The target is lipoate--protein ligase from Thermoprotei.

Target sequence: MKVVVGEVKAQKGVIRTKIACMNKEWRIEFTGDFMVYPEEIVFQLEEELGGSPMTLDYYILKIQTILSKAELFGCTVDDFVSSFQKAFSEASRVCLEY

Starting binder, an 80-residue minibinder: PRYPFHYGDEEELTDDIKEALEELKKLFKEKNFILEVVKEPETGRVFIYISKIGESENPKEEYEEMYDILLEALQKVKNQ

Predicted complex (target, then binder):
Amino acid sequence: MKVVVGEVKAQKGVIRTKIACMNKEWRIEFTGDFMVYPEEIVFQLEEELGGSPMTLDYYILKIQTILSKAELFGCTVDDFVSSFQKAFSEASRVCLEY
Amino acid sequence: PRYPFHYGDEEELTDDIKEALEELKKLFKEKNFILEVVKEPETGRVFIYISKIGESENPKEEYEEMYDILLEALQKVKNQ
Repeated sequence: MKVVVGEVKAQKGVIRTKIACMNKEWRIEFTGDFMVYPEEIVFQLEEELGGSPMTLDYYILKIQTILSKAELFGCTVDDFVSSFQKAFSEASRVCLEY
Repeated sequence: PRYPFHYGDEEELTDDIKEALEELKKLFKEKNFILEVVKEPETGRVFIYISKIGESENPKEEYEEMYDILLEALQKVKNQ
């Protein structure tokens, strides 16, 4: 199992994306100091991003669509997208399976 | 209702962090907030929740009050 991390500083905290991969299965977690209301939206996002790896455009659209249902305080949807893009770039390099 | 403001994992709870969280709980309690530290048993992830004691009005006002309390705590550290 490989784990990669992408991190950005939002206005009021840090947003970190962790991508764990094994056997062409990705698990995405968001960690850090951020407030998203209601809290269930972050967990729904994690659940919907997990699974077989997809294109970057797919993930960006999912992040934008799901977080549009929430209120963000001290951070933006772009902060989450940027954090994910950094992790995705690393995951694309280290999580390749033949 | 309660609002998470920290999404962590198990490795982030050192003894120093636990002591700092106990001090934050006291500071928040003085301001009529409850700070809860919750460990999810299946993942081992640690979350920190904040809720205002009494009637909940809206998340933006609670966020702004919570943030002011955190800034006060940080200023004490900077001034030492």

All structures and binding effects described here are computed, not measured.

## Mutant 1

Y7→F/G8→Q/R45→H/Y49→F gives a much poorer predicted binder than the start. In the starting binder's first strand, Y7 lies against target T31, F34, V42 and F43, while G8 grazes T31. In its third strand, Y49 rests on target E39, and R45 pairs with E46 and hydrogen-bonds to the F30 backbone. The mutant has no reliable pose, so the damage cannot be traced.

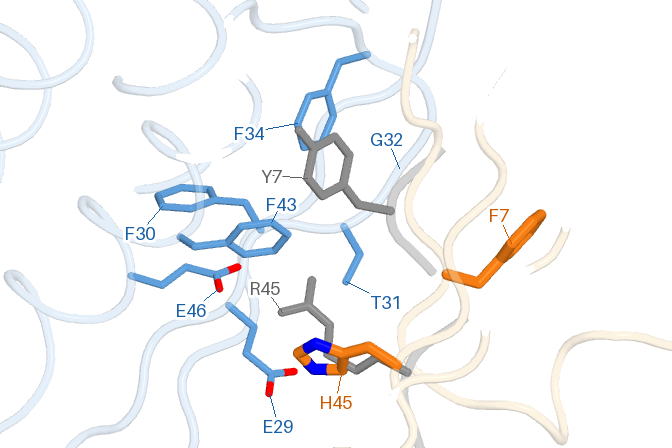
Y7→F and R45→H overlaid on the earlier pose near target F30, F34, F43 and E46, with old side chains gray, new ones orange and target residues blue. These views use one predicted model apiece and draw its polar contacts as dashes; the text counts only contacts that most of the models share.

## Mutant 2

With H6→N/R45→W/M66→A/Y67→Q, the design is less likely to bind, by the model. Binder H6, in the first strand, originally hydrogen-bonds to target G32 and D33. From the second helix, Y67 leans on target K12 and M66 brushes M35. No dependable pose emerges, though tryptophan could not reproduce R45's salt bridge.

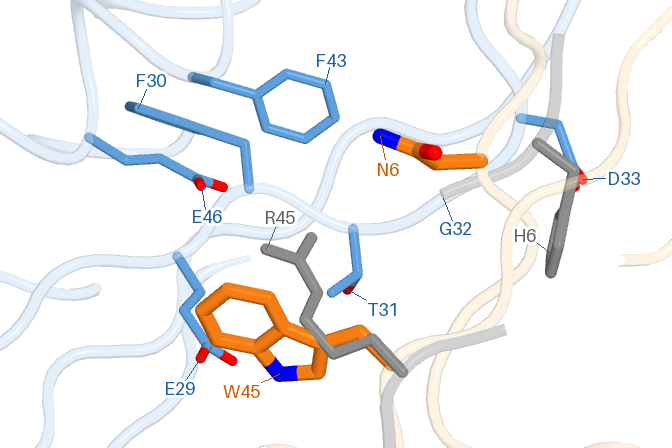
R45→W and H6→N overlaid on the earlier pose near target F30, G32, D33 and E46.

## Mutant 3

F5→L/D9→S/E12→Q/Y49→H makes a far poorer predicted binder. At the start, binder F5 pairs its backbone with target F34, D9 forms a salt bridge with K18, and loop residue E12 has no lasting contact. Removing acidic groups near the target lysine may hurt, but the mutant's placement is too uncertain to tell.

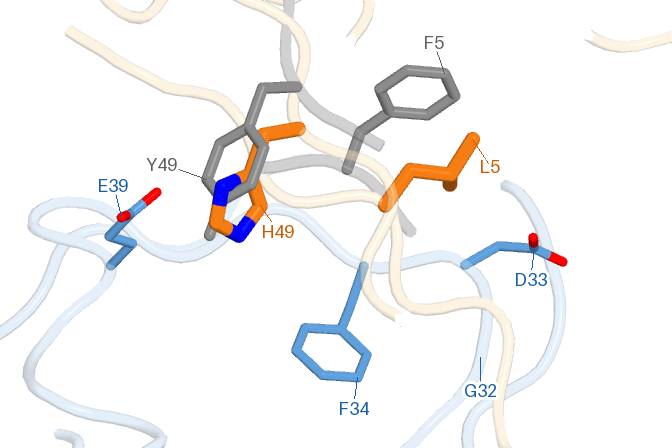
F5→L and Y49→H with target G32, D33, F34 and E39.

## Mutant 4

R2→L/F5→W/Y7→F/Y49→H is about as likely to bind as the start, by the model, and is not kept. The binder shifts: L2, in the N-terminal loop, settles on target Y37, and W5 lies against E39 and F43. F7 gives up most of the tyrosine's contacts, and H49 only skims E39. The gains and losses may roughly cancel.

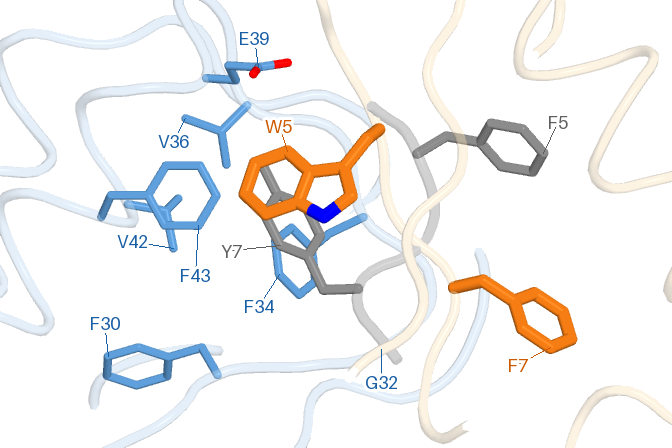
Y7→F and F5→W with target G32, F34, E39 and F43.

## Mutant 5

R45→A alone leaves the design much less likely to bind, by the model. Arginine lies along target E29, hydrogen-bonds to the F30 backbone and pairs with E46. Alanine has neither the reach nor the charge for this, and no convincing pose remains. Binder R45 therefore looks like an anchor.

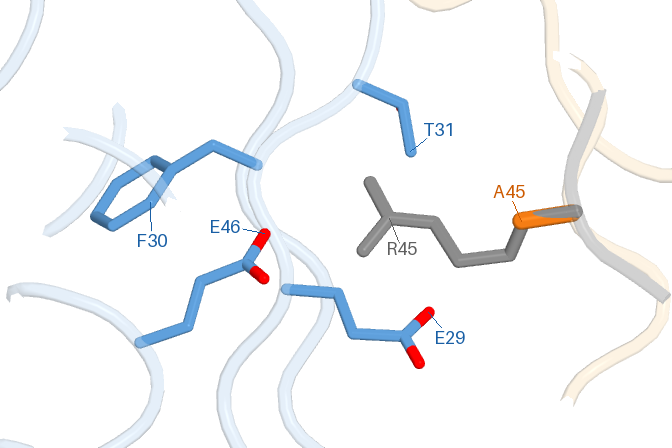
R45→A overlaid on the earlier pose near target E29, F30, T31 and E46.

## Mutant 6

A poorer predicted binder results from P4→L/F5→L/Y7→M/M66→R. Three replacements fall in the binder's first strand, where P4 meets target E39 and F5 and Y7 pair with the backbone at F34 and G32. Changing them together may unsettle this pairing, but there is no trustworthy pose to check.

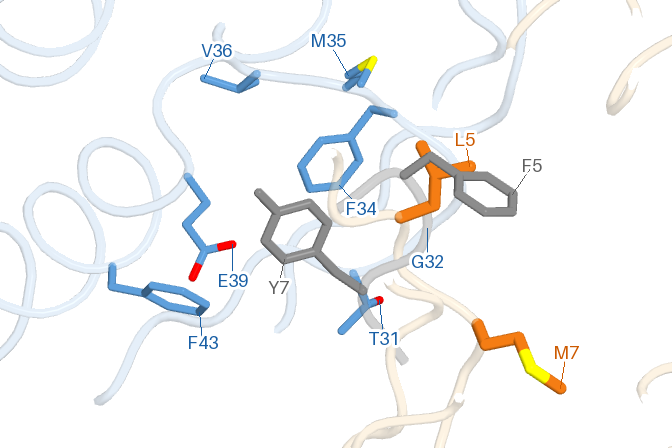
Y7→M and F5→L overlaid on the earlier pose near target G32, F34 and F43.

## Mutant 7

P1→G/H6→P/E23→D/G44→E is far more likely to bind, by the model, and becomes the best design so far. Where binder H6 hydrogen-bonded to target G32 and D33, P6 packs against F34 and pairs its backbone with G32, necessarily through its carbonyl because proline lacks an amide hydrogen. Binder P4 gains a backbone bond to target V36, Y3 reaches F73, and R2 settles on E39. Meanwhile, Y7 lets go of G32, F34 and V42.

The strand seems to find a better alignment along the target's edge. Binder G1 only brushes target Y37, and D23 (first helix) and E44 (third strand) make no lasting contact. Proline is thus a plausible cause, though its effect is not isolated.

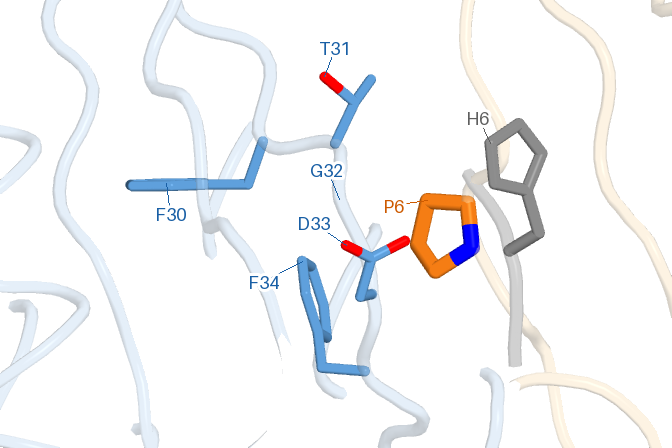
H6→P with target T31, G32, D33 and F34.

## Mutant 8

Against this new baseline, F5→W/D9→N/F47→Y/K78→I is a much poorer predicted binder. Binder F5 lies along target G32 to M35, whereas W5 trades that packing for a hydrogen bond to G32. Neutral N9 loses the salt bridge to target K18. Y47, in the third strand, still meets target F43, while I78, in the second helix, loses a marginal contact with D33. Binder P4's backbone bond to V36 also disappears, suggesting looser strand pairing.

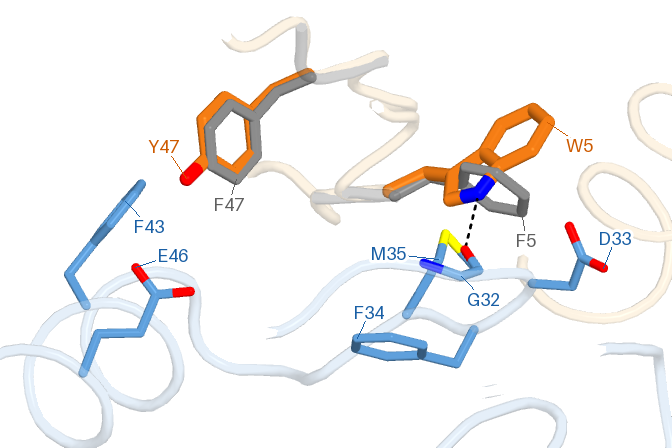
F5→W and F47→Y with target G32, F34, M35 and F43.

## Mutant 9

By the model, D68→S makes the design far less likely to bind. D68, in the binder's second helix, forms a salt bridge with K12 in a target loop. Serine is short and uncharged, and the mutant cannot be placed reliably. This charge pair probably helps hold the helix against the target.

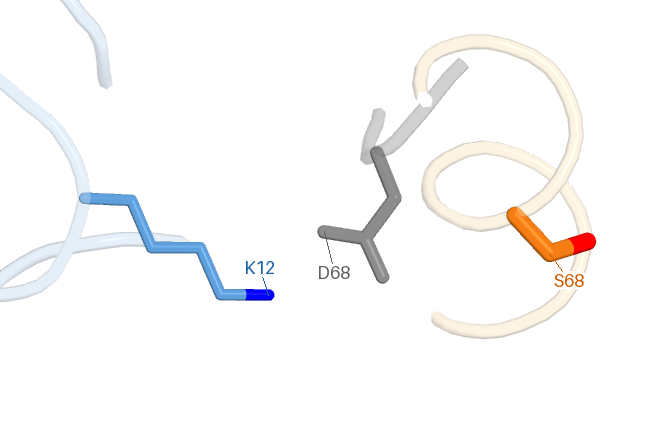
D68→S overlaid on the earlier pose beside target K12.

## Mutant 10

G8→R/F47→L/Y49→M/I50→M yields a far poorer predicted binder. R8 gains a salt bridge to target D33, but the binder's third strand loses its contacts from F47 to F43, Y49 to E39 and I50 to M35. Binder P4's bond to target V36 goes too. The new charge pair apparently cannot compensate.

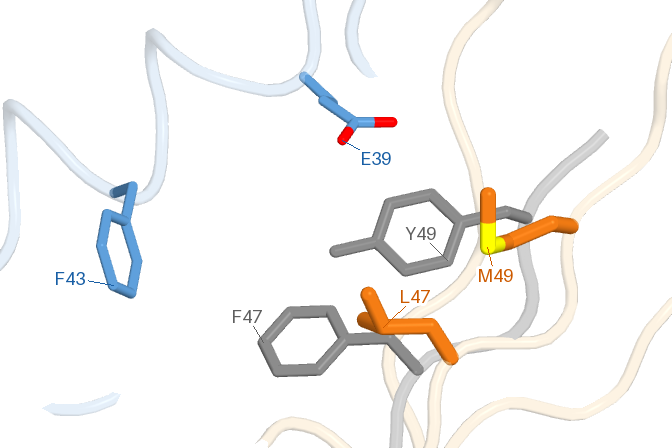
Y49→M and F47→L with target E39 and F43.

## Mutant 11

The model finds R2→I/F5→R/P6→T/K60→H much less likely to bind. Binder I2 cannot keep arginine's salt bridge to target E39, and R5 and T6 only graze the strand edge that F5 and P6 covered. In the second helix, H60 adds a hydrogen bond to target E71 and packing on F73. Losses along the first strand, again including the V36 bond, seem to outweigh these gains.

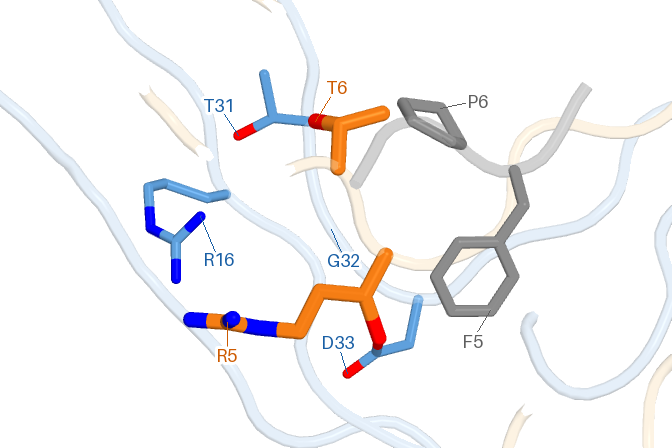
F5→R and P6→T near target R16, T31, G32 and D33, with the old binder overlaid on the new pose.

## Mutant 12

R2→Y/E40→L/Y49→F/Y67→H is also a much poorer predicted binder. Binder Y67 hydrogen-bonds to the target D33 backbone and covers F34, M35, F73 and G74, while H67 holds none of them. Y2 and F49 lack the charge and hydroxyl that engaged target E39, and move to M35. F49 and the second strand's L40 also meet target F73. This new hydrophobic packing appears a poor substitute for the original contacts.

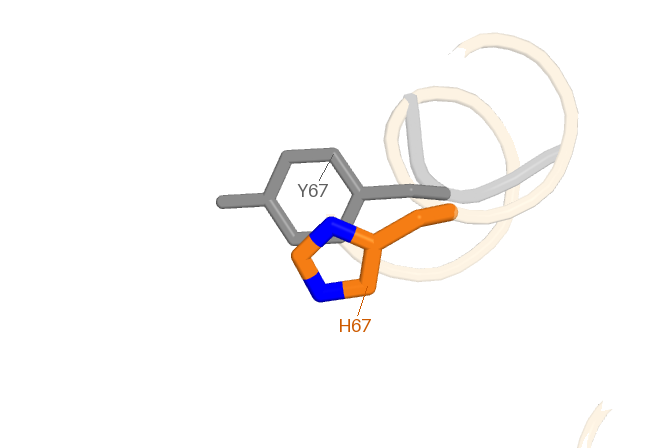
Y67→H, with the old binder overlaid on the new pose and no target residue near enough to draw.

## Mutant 13

With E12→Q/R45→K/F47→L/K60→Y, binding is far less likely, by the model. In the best design so far, R45 bridges target E29 and E46, F47 rests on F43, K60 meets E71, and E12 brushes R16 and K18. Lysine keeps arginine's charge but lacks its broad hydrogen-bonding group. That may matter, though four replacements and an unresolved pose leave the cause open.

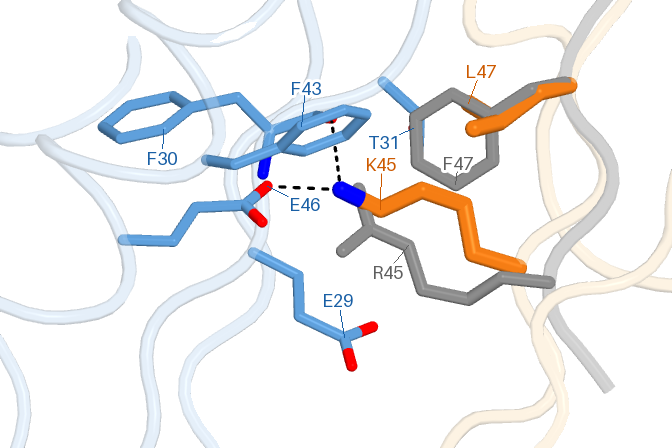
R45→K and F47→L with target E29, F30, F43 and E46.

## Mutant 14

P4→I gives a better predicted binder and is carried forward. Binder I4 keeps proline's backbone bond to target V36 and its packing on V36 and E39, and also reaches F43. Isoleucine suits a strand, and its larger hydrophobic side chain probably fills this spot more fully. Elsewhere, binder R2 adds backbone hydrogen bonding with target E39 and E12 pairs with R16, while Y67 loses its packing on D33.

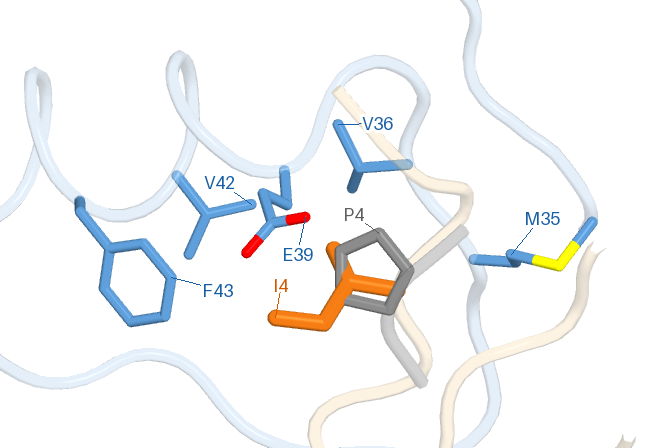
P4→I with target V36, E39, V42 and F43.

## Mutant 15

Made on the I4 design, R45→G is far less likely to bind, by the model. Glycine loses the salt bridges to target E29 and E46 and the hydrogen bond to F30, and its flexibility may also weaken the binder's strand. As with alanine, the result suggests that this acidic patch needs the arginine.

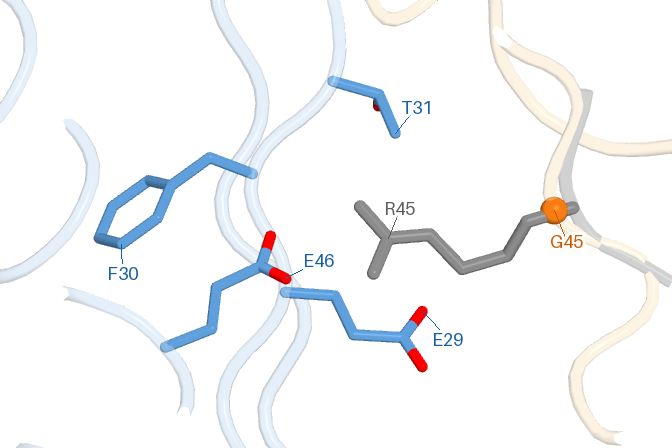
R45→G with target E29, F30, T31 and E46.

## Mutant 16

E12→P produces a poorer predicted binder. The glutamate in this binder loop forms a salt bridge with target R16, whereas proline makes no lasting contact. Binder F5 also slips off target F34. Lost charge pairing is a likely explanation, although proline may reshape the loop as well.

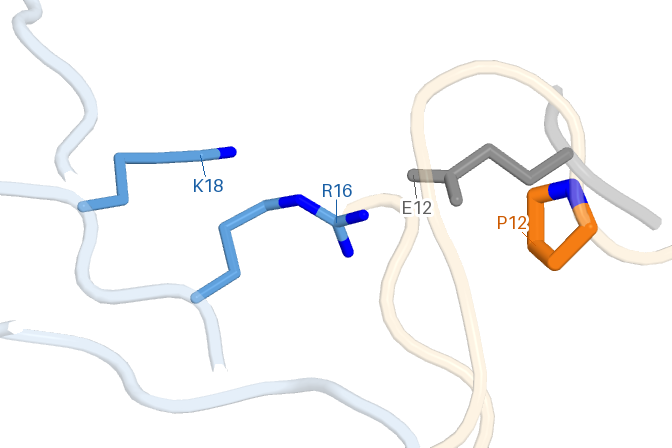
E12→P with target R16 and K18.

## What the target wants

The best design overall is mutant 14, which carries P1→G/P4→I/H6→P/E23→D/G44→E and is a far better predicted binder than the start.

Final sequence: GRYIFPYGDEEELTDDIKEALEDLKKLFKEKNFILEVVKEPETERVFIYISKIGESENPKEEYEEMYDILLEALQKVKNQ

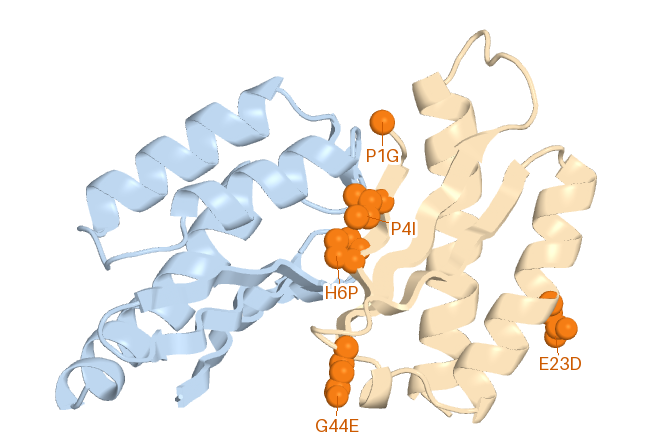
The final complex, with the target pale blue, the binder pale orange and side chains that differ from the start as orange spheres.

The predictions favor a binder strand that pairs with the target backbone at G32 and V36. Hydrophobic side chains line it: I4 reaches target F43, while F5 and P6 lie against F34. Aromatic residues surround this strand, with binder F47 on target F43, Y49 hydrogen-bonded to E39, and Y3, Y63 and Y67 on the M35 and F73 surface. Apart from I4, these preferences rest on modelled contacts or combined replacements.

The predictions also favor complementary charges. Single replacements support arginine at binder position 45 for target E29 and E46, aspartate at 68 for K12, and glutamate at 12 for R16. Binder R2 against target E39 and D9 against K18 fit the same pattern, with less direct evidence.

By the model, the changes to avoid are those that remove these charge pairs, strip away the aromatic packing or loosen the strand pairing, even when they add contacts elsewhere.